# Substitutions in a minibinder against a clostridial DUF3846 protein

The target is a DUF3846 domain-containing protein from Clostridia, and the sequence used here may be one domain of it. Its binding site centres on a largely hydrophobic strand whose backbone is available for pairing.

Target sequence: MRVLLVEPGKAARPVEMKNDLHEMQQMVGGPIQALYPWEEPVAVVCNDEGKIMGLPLNRVLENYDIIAGAFFVCGIQGENFSSLTEKQMQKYQQMFLSPEKFIQTQEGLLCIRINPVVSPKPKTKKPPNHER

Starting minibinder, 79 residues: GNSYISKEGDTYYLFVRYVTNRAVDRTIDYLSSVPKGLWKLFIYPDPYDDDINSIQIAVPGDDWREIFDEVLRIVEANR

Co-folded model of the target and the binder:
Amino acid sequence: MRVLLVEPGKAARPVEMKNDLHEMQQMVGGPIQALYPWEEPVAVVCNDEGKIMGLPLNRVLENYDIIAGAFFVCGIQGENFSSLTEKQMQKYQQMFLSPEKFIQTQEGLLCIRINPVVSPKPKTKKPPNHER
Amino acid sequence: GNSYISKEGDTYYLFVRYVTNRAVDRTIDYLSSVPKGLWKLFIYPDPYDDDINSIQIAVPGDDWREIFDEVLRIVEANR
């Protein structure tokens, strides 16, 4: 299945993996936990023990869940994990494109993301009768 | 002009334009020194000037005014 791999300090990237517990555990480096942070039928699969193992902090999700270690995003079809659709892949790849850096404070955490330089978009084109 | 504050849910956002690299570094130093909960700093490099950025700071909760006022002071002092 095609999933999105997100590693600490790296841009998210598509990978191919088997829909197999052993391969999932290899990818996240330990026992798996599935999170469902969005209404969209996708799962975030991460290391259930990542923080206890002292794995590096990776990303802060929109619900302020902090994920330690590598994780992947996969689709859900029925009761099974599945490939992301092409639209889902593009969406989540953009969401996790920029790595996050974490600085410990006395009682908290500062998460820093440097977003990429945005190039100007080209003009939308012809046919002119359909106006973009 | 160069900044505005917004709110989404319980999180307050400060967006600031025309922030020098020095001002970014000093802002990181300040935010790292404040014993607060989790907050986020987004840095948007300018495509035409290597020394210029826009930044956005997200602060969940009530202490956003002191943080935002200090960030704005840092930005002004390091133009």

All structures and outcomes here are computed predictions, untested by experiment.

Initially, the binder's third strand forms backbone hydrogen bonds with target L109, C111, R113 and N115. Its first helix covers target L110 and I112, while binder L38 and K40 reach target V60 and Y64. Each variant is made from and compared with the parent, the best design so far, and only a predicted improvement is carried forward.

## L41W

What happens when L41, midway along the binder's third strand, becomes tryptophan?

Prediction: L41W is predicted to impair binding severely. Leucine pairs its backbone with target C111 and R113 and rests against I112, whereas the variant cannot be placed reliably. The indole may be too large for this space.

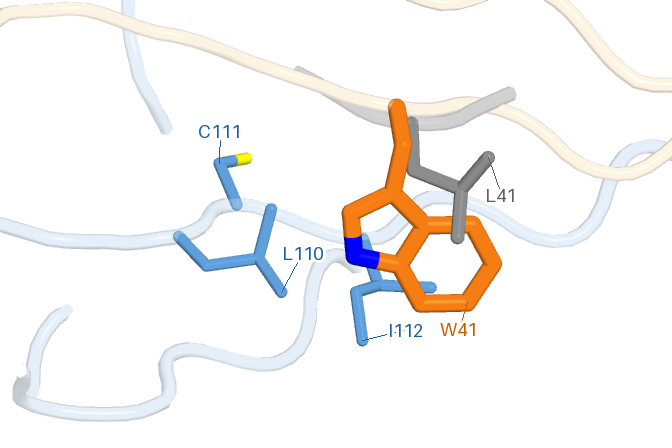
L41W laid onto the parent's pose, with the old side chain gray, the new one orange, and target L110, C111 and I112 blue. Here and below, any dashes link polar atoms that lie close in one sampled model; the text goes by what most predictions agree on, which may be fewer bonds.

## L31E

How does glutamate fare in place of L31, in the binder's first helix?

Prediction: Binding is predicted to be impaired by L31E. Leucine lies against target L110, and without it the binding arrangement becomes uncertain. A carboxylate probably gains little there to repay the cost of shedding water.

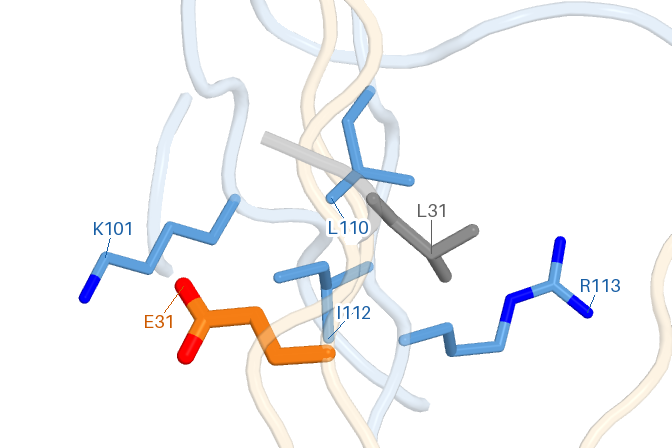
L31E laid onto the parent's pose, with target K101, L110, I112 and R113.

## I43L

What if binder I43, in the third strand, becomes its isomer leucine?

Prediction: I43L is predicted to impair binding. Isoleucine contacts target I114 and makes backbone hydrogen bonds with R113 and N115; the variant has no dependable placement. Branching at the beta carbon favors extended backbones, so isoleucine may support this pairing better.

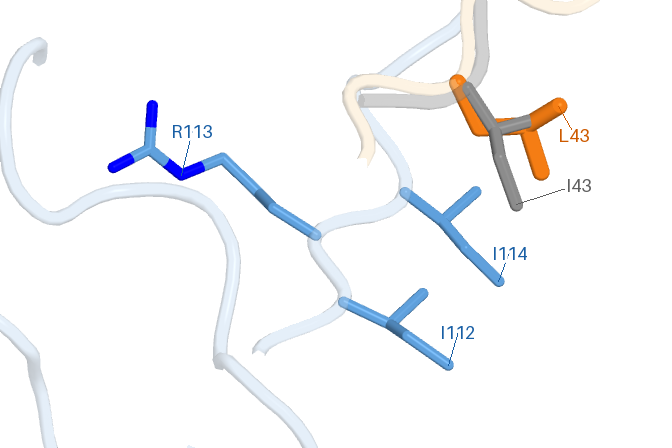
I43L laid onto the parent's pose, with target I112, R113 and I114.

## I43Q

And what does glutamine do at the same position?

Prediction: I43Q is also predicted to impair binding. The complex becomes uncertain, leaving no clear replacement for the contact with target I114. Glutamine is polar, but the leucine result suggests that shape matters here too, since neither replacement is beta-branched.

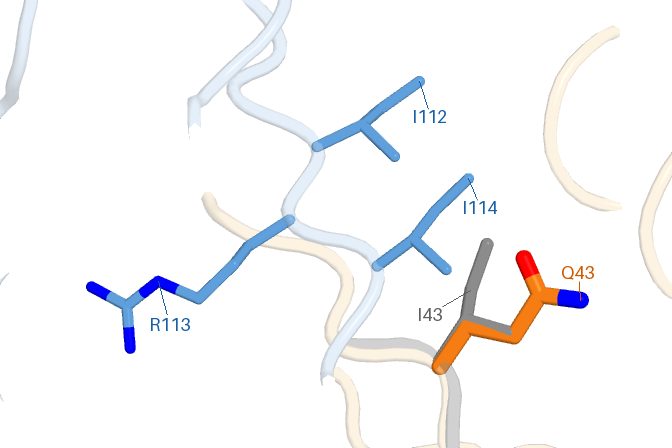
I43Q laid onto the parent's pose, with target I112, R113 and I114.

## L38H

Early in the binder's third strand, what follows from changing L38 to histidine?

Prediction: L38H is predicted to impair binding greatly. Leucine nestles among target V60, Y64, I66 and L109, while the variant finds no convincing position. A polar imidazole seems poorly suited to this hydrophobic cluster.

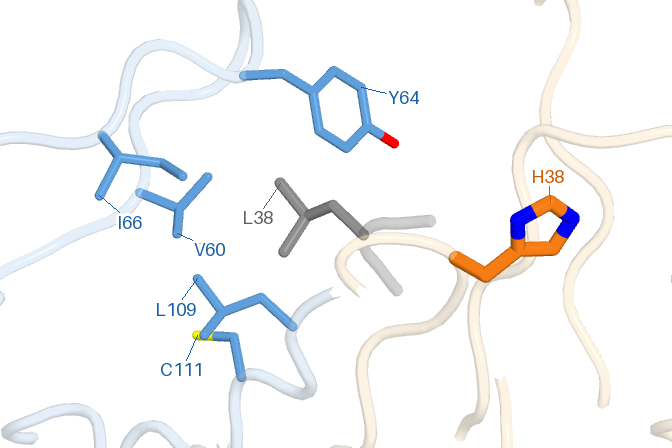
L38H laid onto the parent's pose, with target V60, Y64, I66, L109 and C111.

## S32H

What about histidine in place of S32, in the binder's first helix?

Prediction: A large impairment of binding is predicted for S32H. Serine only grazes target I103, T105 and L110, yet with histidine the binder's placement is unresolved. A lightly contacting residue may still occupy a gap too narrow for a ring.

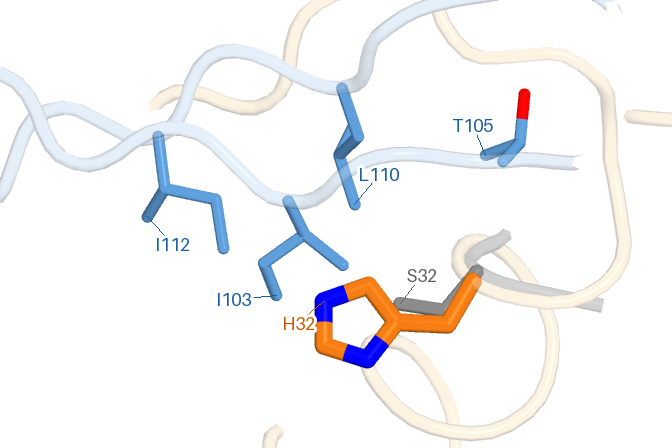
S32H laid onto the parent's pose, with target I103, T105, L110 and I112.

## P60R

How does the binder respond when its loop residue P60 becomes arginine?

Prediction: P60R is predicted to improve binding, and this variant becomes the parent. Proline scarcely reaches target Y64, whereas arginine settles against it, plausibly because a long, cationic side chain suits an aromatic ring. Elsewhere, the backbones of binder P35 and I43 gain hydrogen bonds to target E107 and N115, respectively, while binder T11 loses its bond to target Y64.

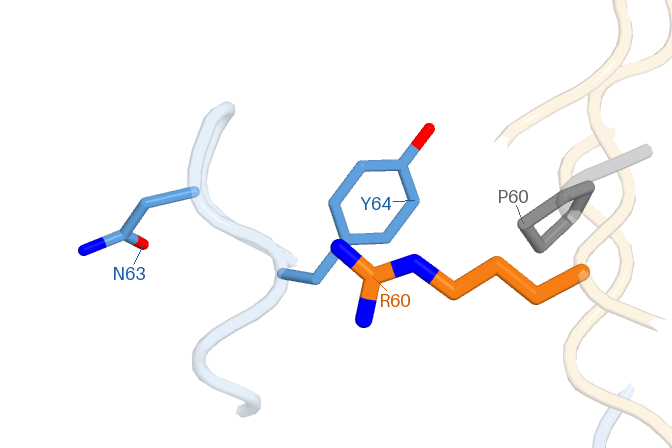
P60R with target N63 and Y64.

## L31F

Back in the binder's first helix, what does phenylalanine do in place of L31?

Prediction: L31F is predicted to impair binding. Both side chains contact target L110, so the contacts do not explain the difference. Together with the glutamate variant, this suggests a preference for leucine's aliphatic shape.

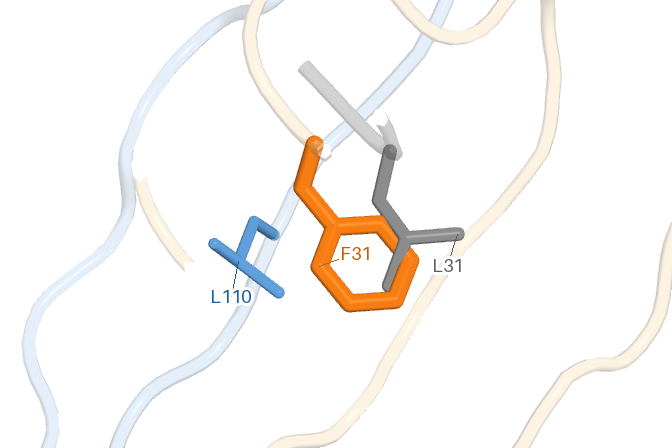
L31F with target L110.

## L38A

What happens if binder L38 is shortened to alanine?

Prediction: Binding is predicted to be greatly impaired by L38A. In this parent leucine contacts target L109, and trimming it leaves no trustworthy complex. Alanine and histidine together suggest that the position needs both bulk and nonpolar character.

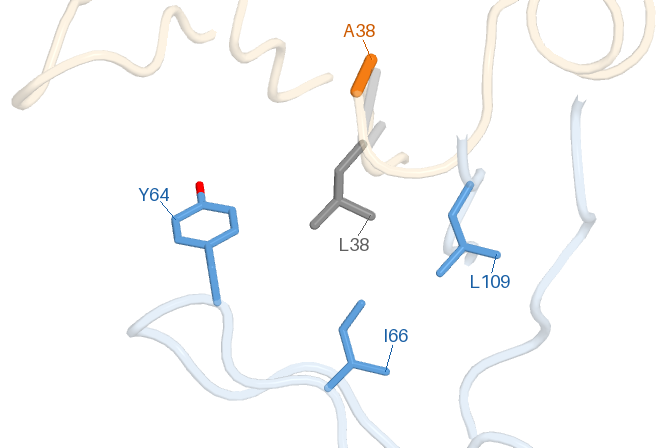
L38A laid onto the parent's pose, with target Y64, I66 and L109.

## L41E

How does the binder's third strand respond to glutamate at L41?

Prediction: L41E is predicted to impair binding sharply. Leucine's contact with target I112 and its pairing with C111 and R113 give way to an uncertain arrangement. Burying a charge beside isoleucine is probably costly.

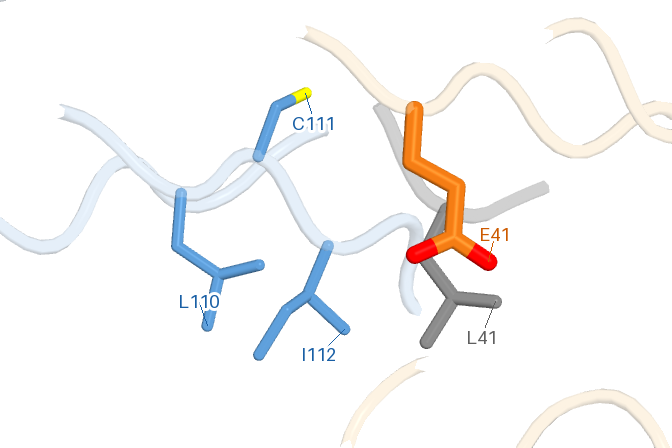
L41E with target L110, C111 and I112.

## S3D

What does aspartate do in place of S3, in the binder's first strand?

Prediction: S3D is predicted to impair binding. Neither residue keeps a consistent contact with the target, although the backbone of binder I43 loses a hydrogen bond to target N115. The effect may be indirect, and its cause is unclear.

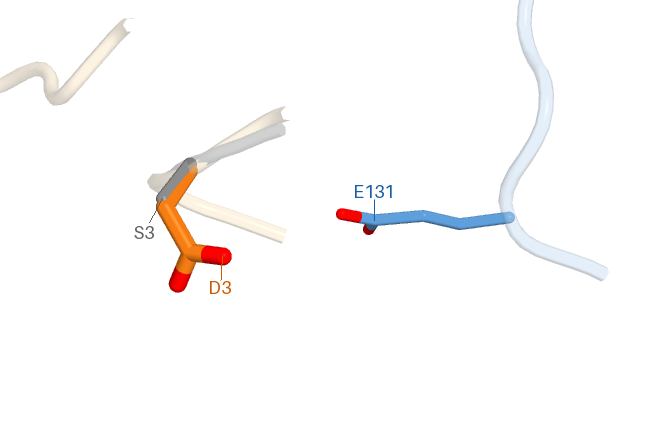
S3D with the parent laid onto the variant's pose, showing target E131.

## K40I

What if K40, in the binder's third strand, becomes isoleucine?

Prediction: Severely impaired binding is predicted for K40I. Lysine leans on target V60, whereas the variant has no well-defined position. Lysine may offer a flexible hydrocarbon stem while keeping its charge in water, a combination that isoleucine cannot supply.

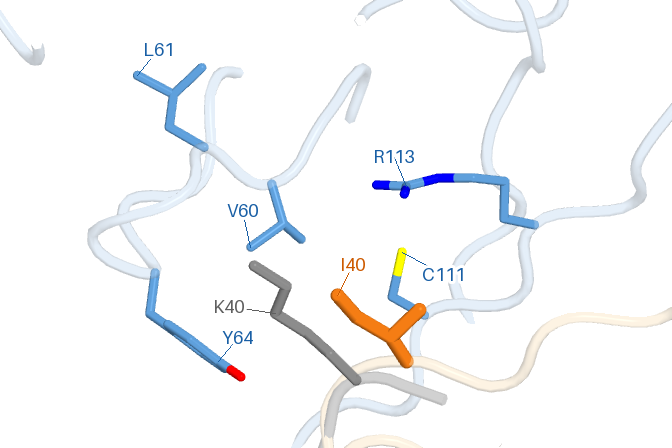
K40I with target V60, L61, Y64, C111 and R113.

## P35R

In the loop before the binder's third strand, how does arginine fare at P35?

Prediction: P35R is predicted to impair binding strongly. The parent's backbone here hydrogen-bonds with target E107 and G108, but the variant's contacts cannot be assigned reliably. Arginine's length or charge may be hard to accommodate where these loops meet.

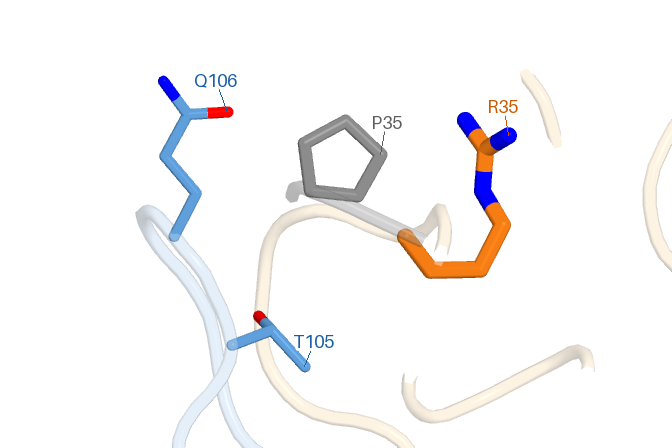
P35R laid onto the parent's pose, with target T105 and Q106.

## W39I

What comes of replacing W39, in the binder's third strand, with isoleucine?

Prediction: Binding is predicted to improve with W39I, which joins P60R in the parent. Isoleucine keeps the backbone pairing with target L109 and C111 and adds a contact with L110 that tryptophan lacks in the preceding parent. A compact, beta-branched side chain probably suits the paired strand. Meanwhile, binder P35 trades its backbone bond to target E107 for a packing contact, and binder I43 loses a hydrogen bond to target N115.

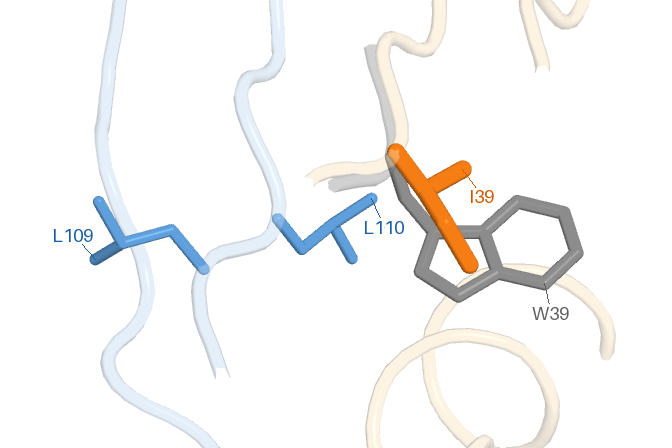
W39I with target L109 and L110.

## K36R

What changes when the binder's loop residue K36 becomes arginine?

Prediction: K36R is predicted to leave binding about the same, so the parent keeps lysine. Lysine brushes target E107, G108 and L109, arginine brushes only E107 and G108, and binder P35 loses its packing against target E107. Exchanging positive residues at such a light contact appears to matter little.

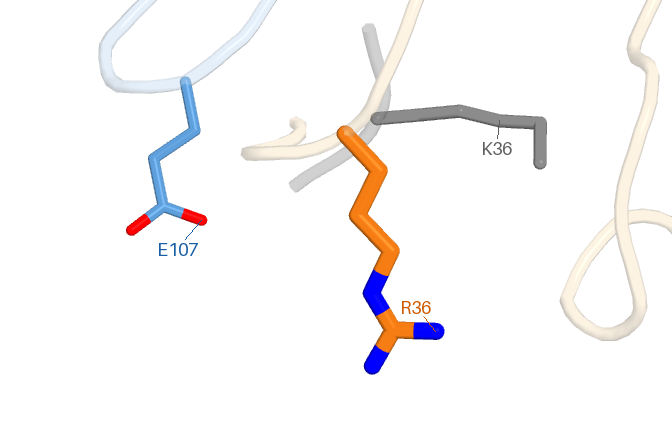
K36R with target E107.

## L41Y

How does tyrosine compare with the binder's L41?

Prediction: L41Y is predicted to impair binding greatly. Leucine meets target I112 while pairing with C111 and R113; with tyrosine, the docking is uncertain. Taken with tryptophan and glutamate, this points to a space suited to a medium-sized aliphatic side chain.

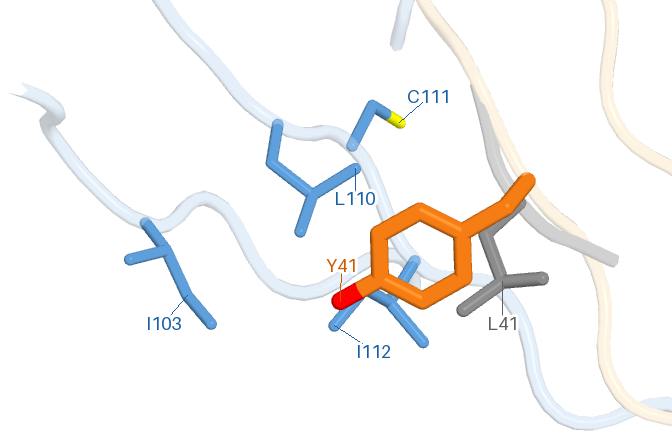
L41Y laid onto the parent's pose, with target I103, L110, C111 and I112.

## P35V

What does valine do in place of the binder's loop residue P35?

Prediction: P35V is predicted to improve binding and is carried forward. The binder shifts, and proline's contact with target E107 gives way to valine's with G108 and L109. Binder G37 also gains a backbone hydrogen bond with target E107. Given the arginine result, removing proline seems insufficient by itself; valine may let the loop adjust while remaining small and nonpolar.

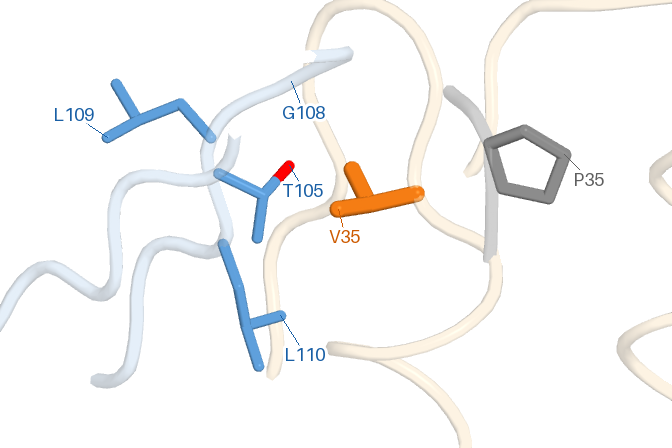
P35V with the parent laid onto the variant's pose, showing target T105, G108, L109 and L110.

## S32A

What if S32, in the binder's first helix, becomes alanine?

Prediction: Essentially unchanged binding is predicted for S32A, and serine stays. Both residues make only glancing contact with target I103, T105 and L110. Alongside the histidine variant, this suggests that small size matters more than the hydroxyl.

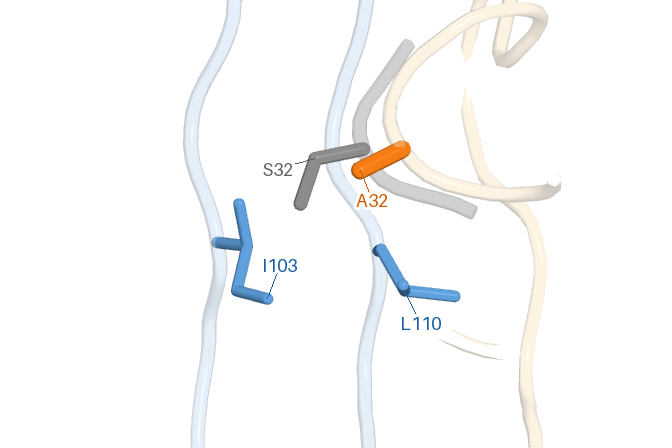
S32A with target I103 and L110.

## P35V/W39I/P60R

The best design overall carries P35V/W39I/P60R, which together are predicted to improve binding greatly over the start.

Final sequence: GNSYISKEGDTYYLFVRYVTNRAVDRTIDYLSSVVKGLIKLFIYPDPYDDDINSIQIAVRGDDWREIFDEVLRIVEANR

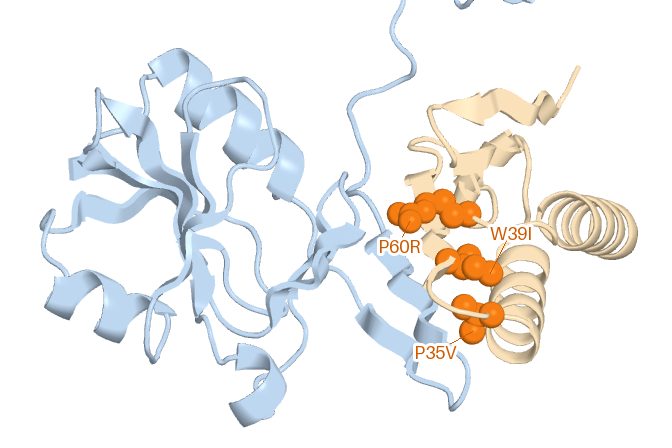
The final complex, with the target pale blue, the binder pale orange and the side chains of P35V/W39I/P60R as orange spheres.

## What does this target want from a binder?

The predictions favor a paired strand supported by closely fitting side chains. In the confidently modelled final interface, binder G37, I39, L41 and I43 form backbone hydrogen bonds along the target from E107 to N115. Aliphatic residues are favored along this stretch: binder L38 against target V60, Y64 and L109, and binder I39, L41 and I43 against target L110, I112 and I114, respectively. Binder I28 and L31 add hydrophobic cover from the helix.

Around that core, the predictions favor a binder with a small residue at 32, valine at 35, and lysine at 40 and arginine at 60, both reaching target Y64. Either lysine or arginine serves at 36. Binder F42, Y44 and P45 extend the packing, and binder D46 forms a salt bridge with target K121, although no variant tests these positions or I28.

On the binder, the predictions argue against aromatic or acidic residues at 31 and 41, histidine at 32, arginine at 35, histidine or alanine at 38, and aspartate at 3. They also disfavor isoleucine at 40 and leucine or glutamine at 43, so even on this hydrophobic site, each side chain's shape appears to count as much as its oiliness.